The target is a bacterial peptidase.

Target sequence: MIIHFRHKGLRLFFENDNPAKLQAHHIERIRRILYRLDEAGSIEDMDVVGWALHPLKGSLRDFWSVRVDGNWRIIFRFEDGNASEVDYLDYH

Starting binder sequence: MKVTKESVEKQMDKVGDAENFVEMPADSIEELLAQLKKVEPGSEEAKAIKAKLKEQMQRFASNSGNLLALALMLAIMLAIYKEEKENQ

Folding the sequences together gives this model.
Amino acid sequence: MIIHFRHKGLRLFFENDNPAKLQAHHIERIRRILYRLDEAGSIEDMDVVGWALHPLKGSLRDFWSVRVDGNWRIIFRFEDGNASEVDYLDYH
Amino acid sequence: MKVTKESVEKQMDKVGDAENFVEMPADSIEELLAQLKKVEPGSEEAKAIKAKLKEQMQRFASNSGNLLALALMLAIMLAIYKEEKENQ
């Protein structure tokens, strides 16, 4: 279950179906990622072909990353079936 | 000036953060190469993908250089830290 968003635009989209803060061509991919993340019981549920699931390093060492498009990622913490600090950012 | 456990740990975080920046363009390059195989050679779509590939290759090279510099700094800091602990 997603219990916390760091990115307010993702929260607005997930909770209110308002994509105003997201890129239009990312919306369908973001929807699929967020709905699967909300239903995920374990991190392996996020290991989807084409999503490039992997752990991050350094100051983000407790985060996971999935690919939206190009260098755009959704990152999140995942513990005990819950996702938190869900964020949407460009790794350029 | 003074190499501490805290400063070494902060440098380790900088190295890890830089590794994330190297890995992200590499993933984008793989995606773009797969897209290039699906479009008609010489098409406008192929030209756009190649331009994006060139940009990602430049970012990868720049980010790899930065990672190398940060990793060398860490190696030097670790050598100094070890030397100072052996003198106590």

Every structure and outcome below comes from computational prediction, and none has been measured.

## Design 1: E31D and R59Y

What do the binder replacements E31D and R59Y do to target engagement?

Result: Probably much weaker engagement. In the parent sequence, Glu31 on helix 1 forms a salt bridge with target Arg67, and Arg59 on helix 2 rests against target His92. The variant has no reliable predicted placement, and neither replacement can be blamed individually. Both are dropped.

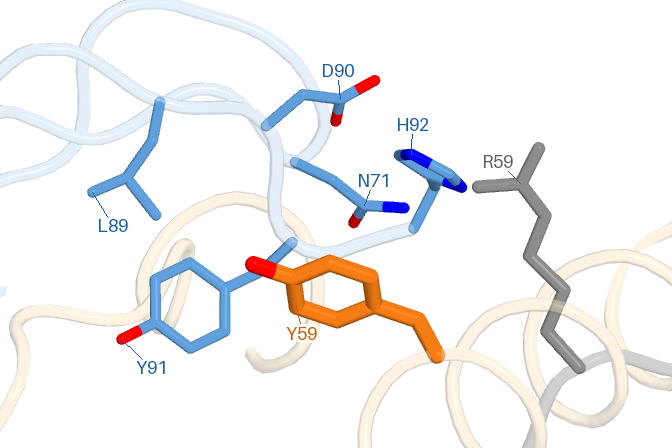
R59Y overlaid on the parent's pose near target Asn71, Tyr91 and His92, with the old side chain gray, the new one orange and target residues blue. Each close-up shows one of several predicted models, with close polar atoms joined by dashes; the discussion ignores those that don't recur across predictions.

## Design 2: Q56Y

If we make Q56Y, do we lose affinity?

Result: Yes, predicted affinity falls sharply. Binder Gln56 hydrogen bonds to Asn71 in a target loop, and with tyrosine the binding arrangement becomes uncertain. The bulky ring may be unable to put its hydroxyl where the amide sits, so Gln56 stays.

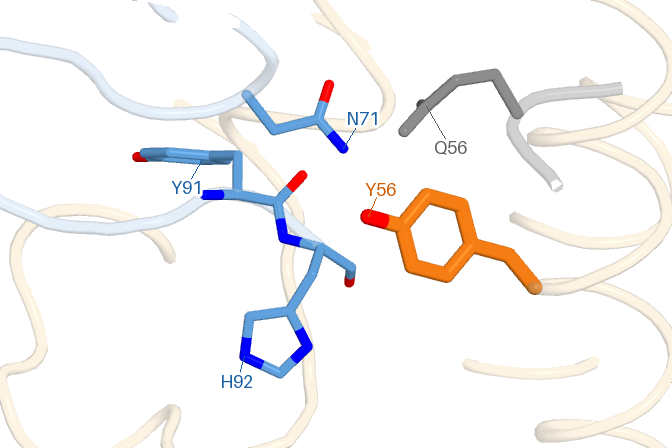
Q56Y overlaid on the parent's pose beside target Asn71, Tyr91 and His92.

## Design 3: M12K and M24W

How do M12K and M24W affect complex formation?

Result: Complex formation is predicted to be disfavoured. Binder position 12 makes no consistent target contact with either residue. Met24 lies against target His54, Arg73 and Tyr91, while Trp24 trades His54 for Leu56 and Leu89 and keeps a backbone hydrogen bond to Arg73. Binder Asp27 and Ser28 also gain contacts, so the interface offers no clear explanation for the decline. The pair is discarded.

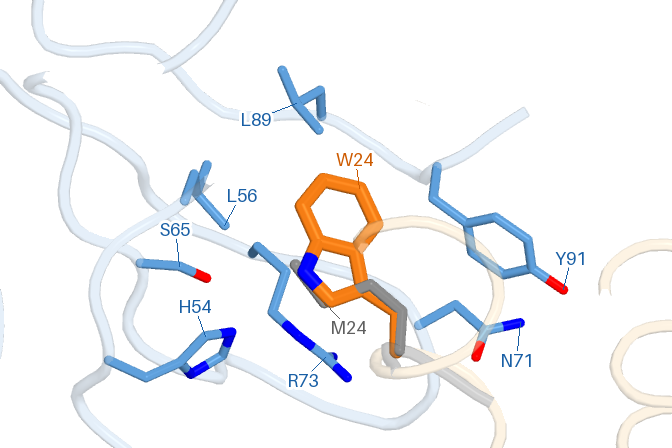
M24W among target His54, Leu56, Arg73, Leu89 and Tyr91.

## Design 4: K82G

What is the consequence of K82G for target engagement?

Result: Probably no change in engagement. Position 82, late in the binder's second helix, has no lasting contact with the target as lysine or glycine. The parent sequence keeps Lys82.

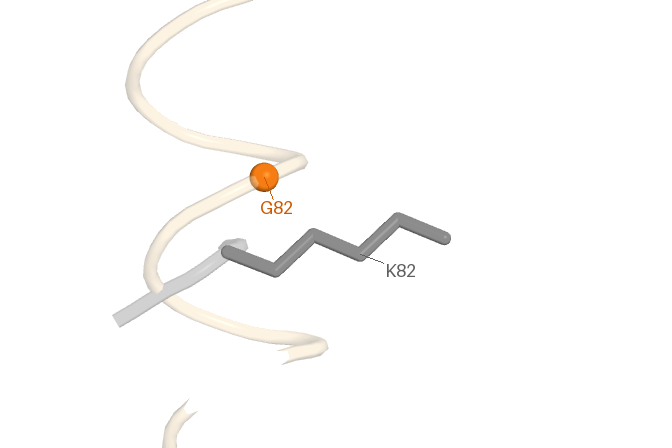
K82G, with no target residue close enough to draw.

## Design 5: E23Y

Does E23Y cost us affinity?

Result: No, predicted affinity is kept. Binder Glu23 forms a salt bridge with target Lys57, whereas Tyr23 leans on target His54. Binder Glu19 takes over the bridge to Lys57, which may help balance the exchange. With no clear gain, the parent sequence is unchanged.

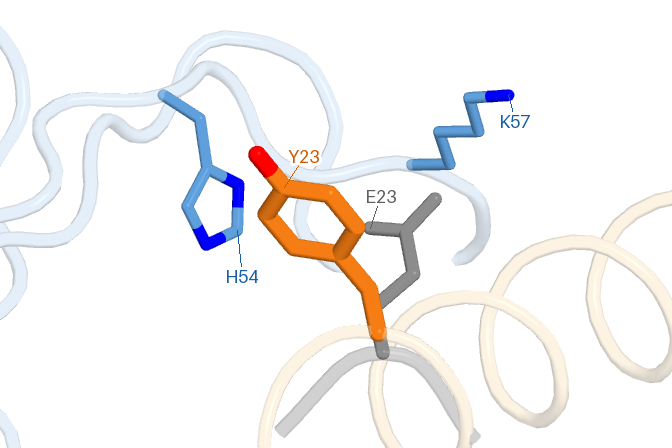
E23Y beside target His54 and Lys57.

## Design 6: R59Y

What does R59Y alone do to complex formation?

Result: Complex formation is predicted to be strongly disfavoured. Binder Arg59 touches target His92, but the tyrosine variant cannot be placed dependably, leaving its contacts unknown. In this parent sequence, R59Y is enough to produce a loss like that of design 1. Arg59 stays.

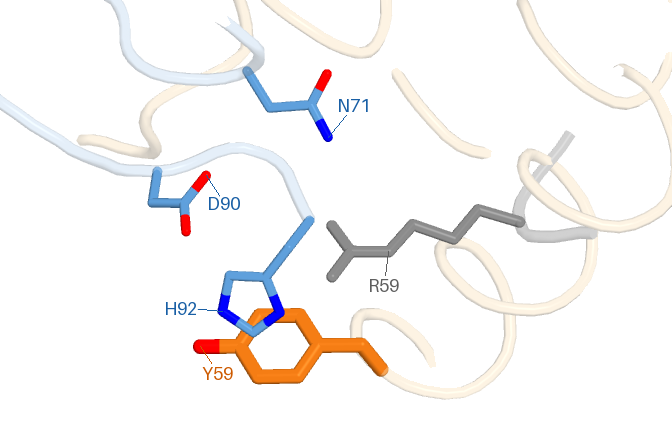
R59Y overlaid on the parent's pose near target Asn71, Asp90 and His92.

## Design 7: Q56H

How does target engagement respond to Q56H?

Result: Probably much weaker engagement. Like tyrosine, histidine leaves the complex without a trustworthy structure. Both rings can form hydrogen bonds, so their shared failure suggests that reaching target Asn71 depends on the shape and flexibility of glutamine. The binder keeps Gln56.

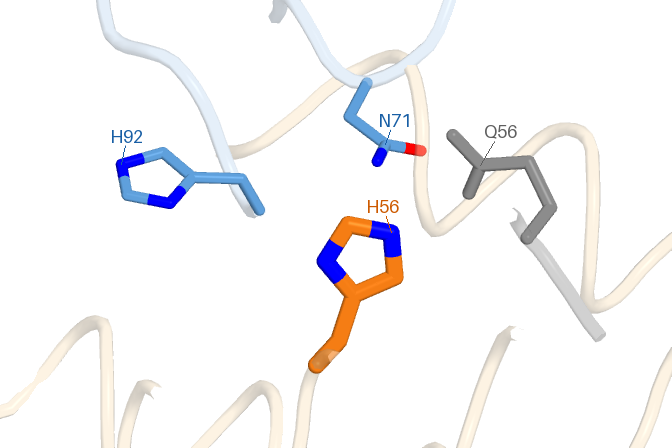
Q56H overlaid on the parent's pose beside target Asn71 and His92.

## Design 8: S28D

If we make S28D, do we lose affinity?

Result: Yes, modelled affinity falls steeply. Ser28, on the binder's first helix, only grazes target Gly70 and Asn71, and the aspartate variant finds no convincing placement. A larger, charged group may be hard to accommodate against this loop. Ser28 is retained.

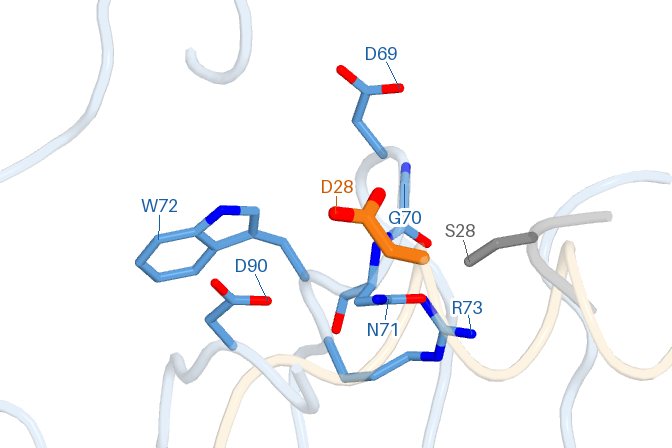
S28D overlaid on the parent's pose near target Asp69, Gly70, Asn71, Arg73 and Asp90.

## Design 9: E23Y and M24W

What happens to complex formation with E23Y and M24W together?

Result: Complex formation is predicted to be strongly favoured. Binder Tyr23 settles against target His54, and Glu19 inherits Glu23's salt bridge to target Lys57. Trp24 gives up methionine's His54 contact and nestles among target Leu56, Arg73, Leu89 and Tyr91. Its side chain hydrogen bonds to target Ser65, and its backbone to Arg73 and Tyr91. Binder Pro25 also gains contact with Tyr91, and binder Ser28 a hydrogen bond to Arg73.

E23Y alone is neutral and M24W fares worse when paired with M12K, so the two may cooperate, with tyrosine covering the histidine that tryptophan leaves. M24W is not tested alone, so this remains an inference. Both replacements enter the parent sequence.

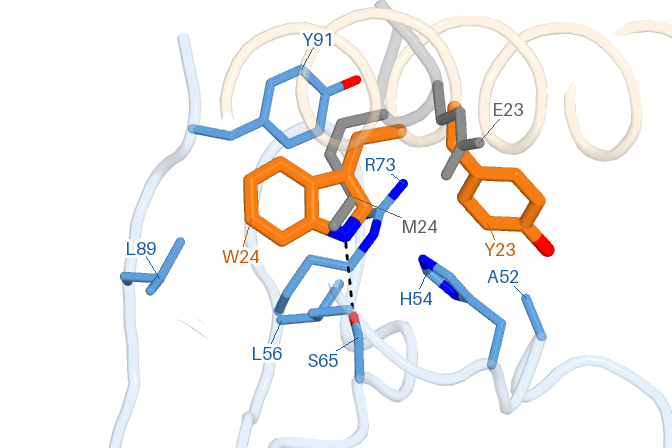
E23Y and M24W among target His54, Leu56, Ser65, Arg73, Leu89 and Tyr91.

## Design 10: W24F

What does W24F mean for target engagement?

Result: Probably much weaker engagement. No dependable complex emerges for this variant. Phenylalanine is smaller than tryptophan and lacks the ring NH that can bond to target Ser65, so being aromatic appears insufficient here. The binder keeps Trp24.

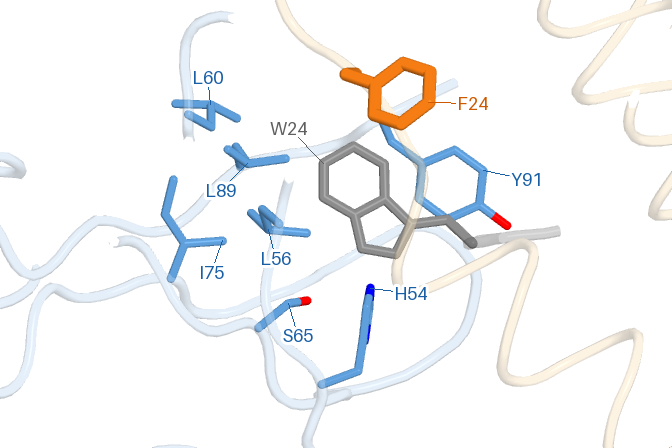
W24F overlaid on the parent's pose among target Leu56, Ser65, Leu89 and Tyr91.

## Design 11: R59Y

If we make R59Y in the current parent sequence, do we lose affinity?

Result: No, we are predicted to gain it. Binder Arg59 lies against target Tyr91 and His92 and hydrogen bonds to Asn71 and the His92 backbone. Tyr59 keeps only the packing against His92. Meanwhile, binder Trp24 gains packing against target Ser65 and loses its backbone bond to Tyr91.

These contacts do not explain the gain. The same replacement is very damaging in design 6, so perhaps Tyr23 and Trp24 now anchor the binder well enough to accommodate the ring. Tyr59 joins the parent sequence.

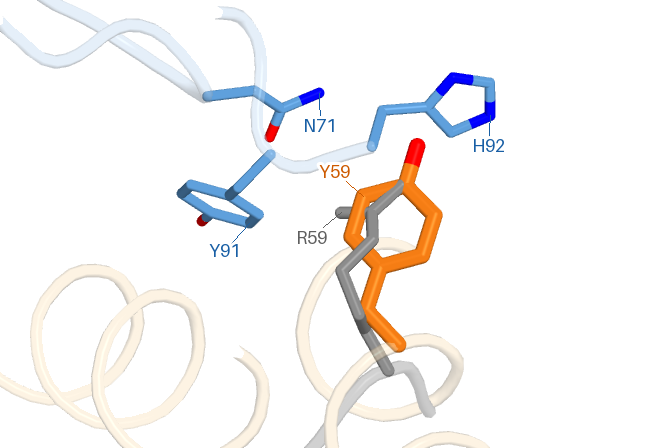
R59Y beside target Asn71, Tyr91 and His92.

## Design 12: W24F

With binder Tyr59 in place, how does W24F affect complex formation?

Result: Complex formation is again predicted to be strongly disfavoured. In the parent sequence, Trp24 both presses against target Ser65 and hydrogen bonds to it, while the phenylalanine variant's position is unresolved. The repeat supports a role for tryptophan's size and hydrogen bond donor, though it cannot separate them. Trp24 stays.

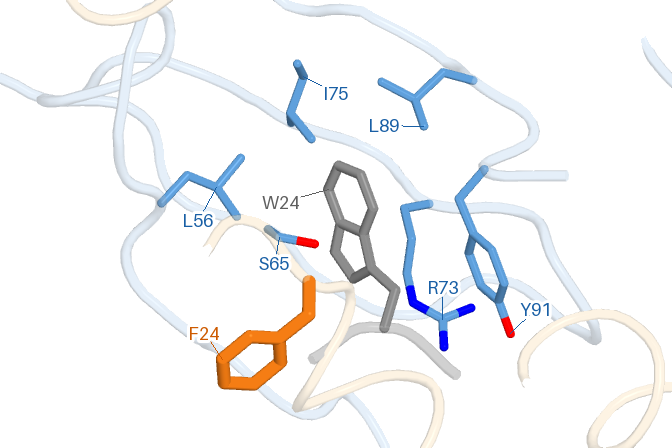
W24F overlaid on the parent's pose near target Leu56, Ser65, Arg73, Leu89 and Tyr91.

## Design 13: E31D and E83L

What do E31D and E83L do to target engagement?

Result: Probably much weaker engagement. Binder Glu31 lies along target Arg67 in a salt bridge, while binder Glu83 has no regular target contact. Shortening one acid could strain the bridge, and replacing the other with leucine could disturb the binder itself. The modelled complex is too uncertain to tell, and both are dropped.

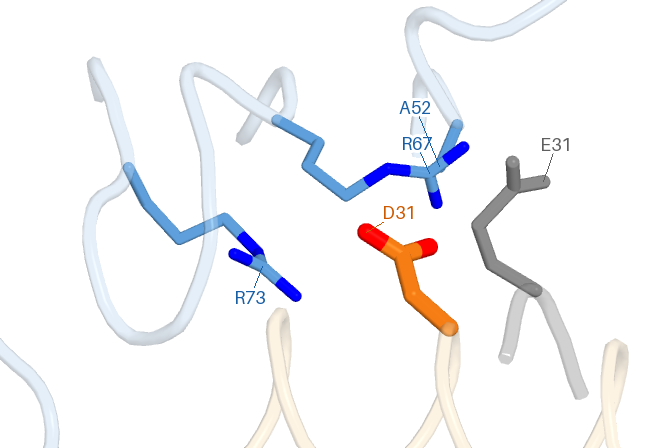
E31D overlaid on the parent's pose near target Ala52, Arg67 and Arg73.

## Design 14: D27A and Y59R

Do we lose affinity by making D27A and Y59R?

Result: Yes, computed affinity falls a long way. Binder Asp27 forms salt bridges with target Arg67 and Arg73, which alanine cannot make. Arg59 exchanges tyrosine's contact with target His92 for a hydrogen bond to Asn71. Binder Trp24 also loses packing against target Ser65 and Leu89, and binder Ser28 its bond to target Tyr91. Losing the charge pairs plausibly adds to the cost of undoing design 11, but the effects are not separated. Neither replacement is kept.

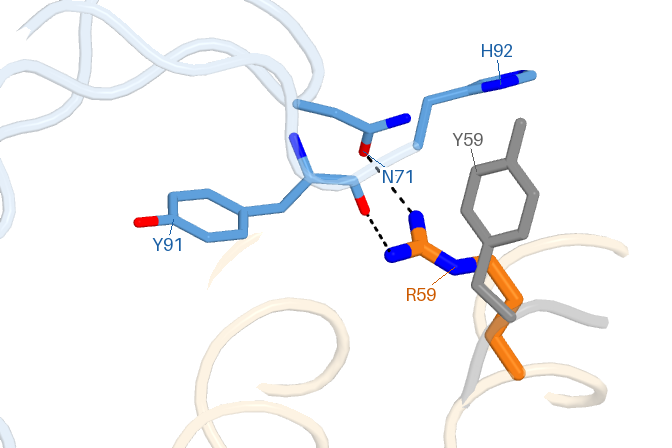
Y59R beside target Asn71, Tyr91 and His92.

## Design 15: Q35R

What is the effect of Q35R on complex formation?

Result: It is predicted to leave complex formation about the same. Neither residue at binder position 35 holds a contact with the target. Binder Glu31 loses its salt bridge to target Arg67, suggesting that this bridge is dispensable here. The parent sequence keeps Gln35.

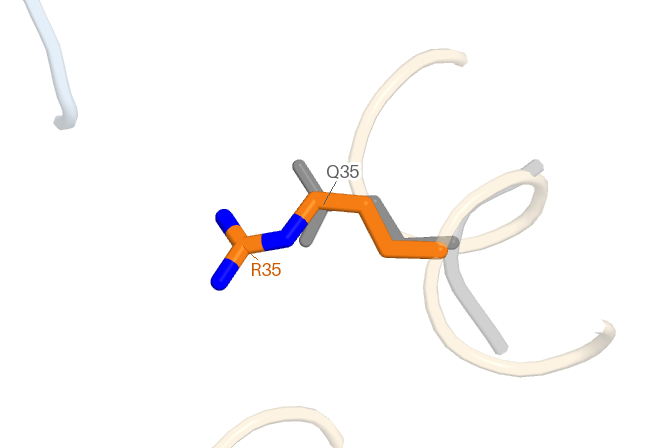
Q35R, with no target residue near enough to show.

## Design 16: E31D and Q35R

How does target engagement respond to E31D with Q35R?

Result: Probably no change in engagement. Binder Asp31 preserves glutamate's packing and salt bridge with target Arg67, and Arg35, unlike glutamine, pairs with target Asp69. The extra bridge brings no evident benefit, perhaps because water competes for such charges. Aspartate is tolerated in this setting, which cautions against blaming it alone for design 13. Neither replacement is carried forward.

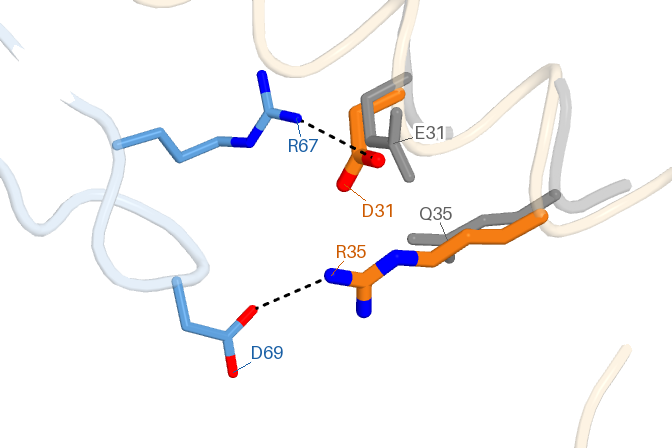
E31D and Q35R beside target Arg67 and Asp69.

## Design 17: P25A

If we make P25A, do we lose affinity?

Result: No, affinity is expected to hold. Binder Pro25 sits against target Tyr91, which alanine only brushes. In possible compensation, binder Trp24 regains its backbone bond to Tyr91 and binder Glu55 meets target His92. Pro25 stays.

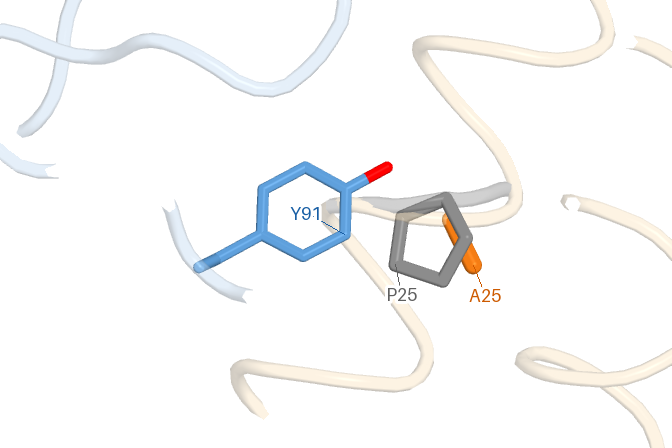
P25A beside target Tyr91.

## What this target wants

The best overall is design 11, which carries E23Y, M24W and R59Y and is predicted to bind far better than the start, with a confidently modelled interface.

Final binder sequence: MKVTKESVEKQMDKVGDAENFVYWPADSIEELLAQLKKVEPGSEEAKAIKAKLKEQMQYFASNSGNLLALALMLAIMLAIYKEEKENQ

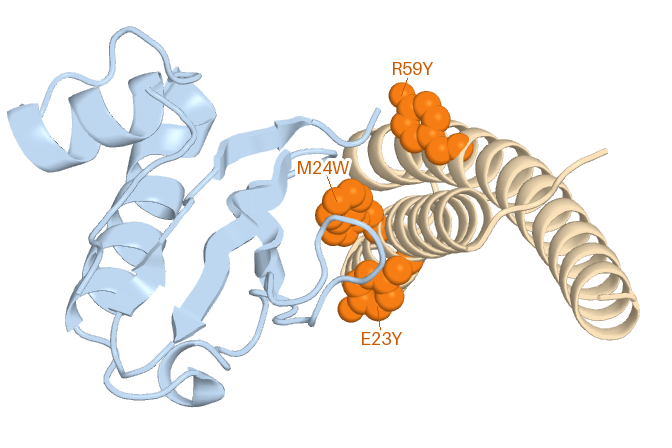
The final complex, with the target pale blue, the binder pale orange and the side chains changed by E23Y, M24W and R59Y as orange spheres.

The predictions favour a first helix centred on Trp24, whose large ring system fits among target Leu56, Arg73, Leu89 and Tyr91 and donates a hydrogen bond to Ser65. Beside it, binder Tyr23 covers target His54. Acidic binder residues flank this pair and meet the target's positive charges: Asp13 with Arg61, Asp27 with Arg67 and Arg73, Glu19 with Lys57, and the more adaptable Glu31 with Arg67. Binder Asp17 and Asn20 add hydrogen bonds to a target loop, though their importance is untested.

On the binder's second helix, the predictions favour a flexible amide at position 56, bonding to target Asn71 and Tyr91. Tyrosine at 59 helps with Tyr23 and Trp24 present, but hurts in the starting sequence. The binder changes to avoid are phenylalanine at 24, aspartate in place of the small, neutral Ser28, tyrosine or histidine at 56, and removing the Asp27 charge while returning position 59 to arginine.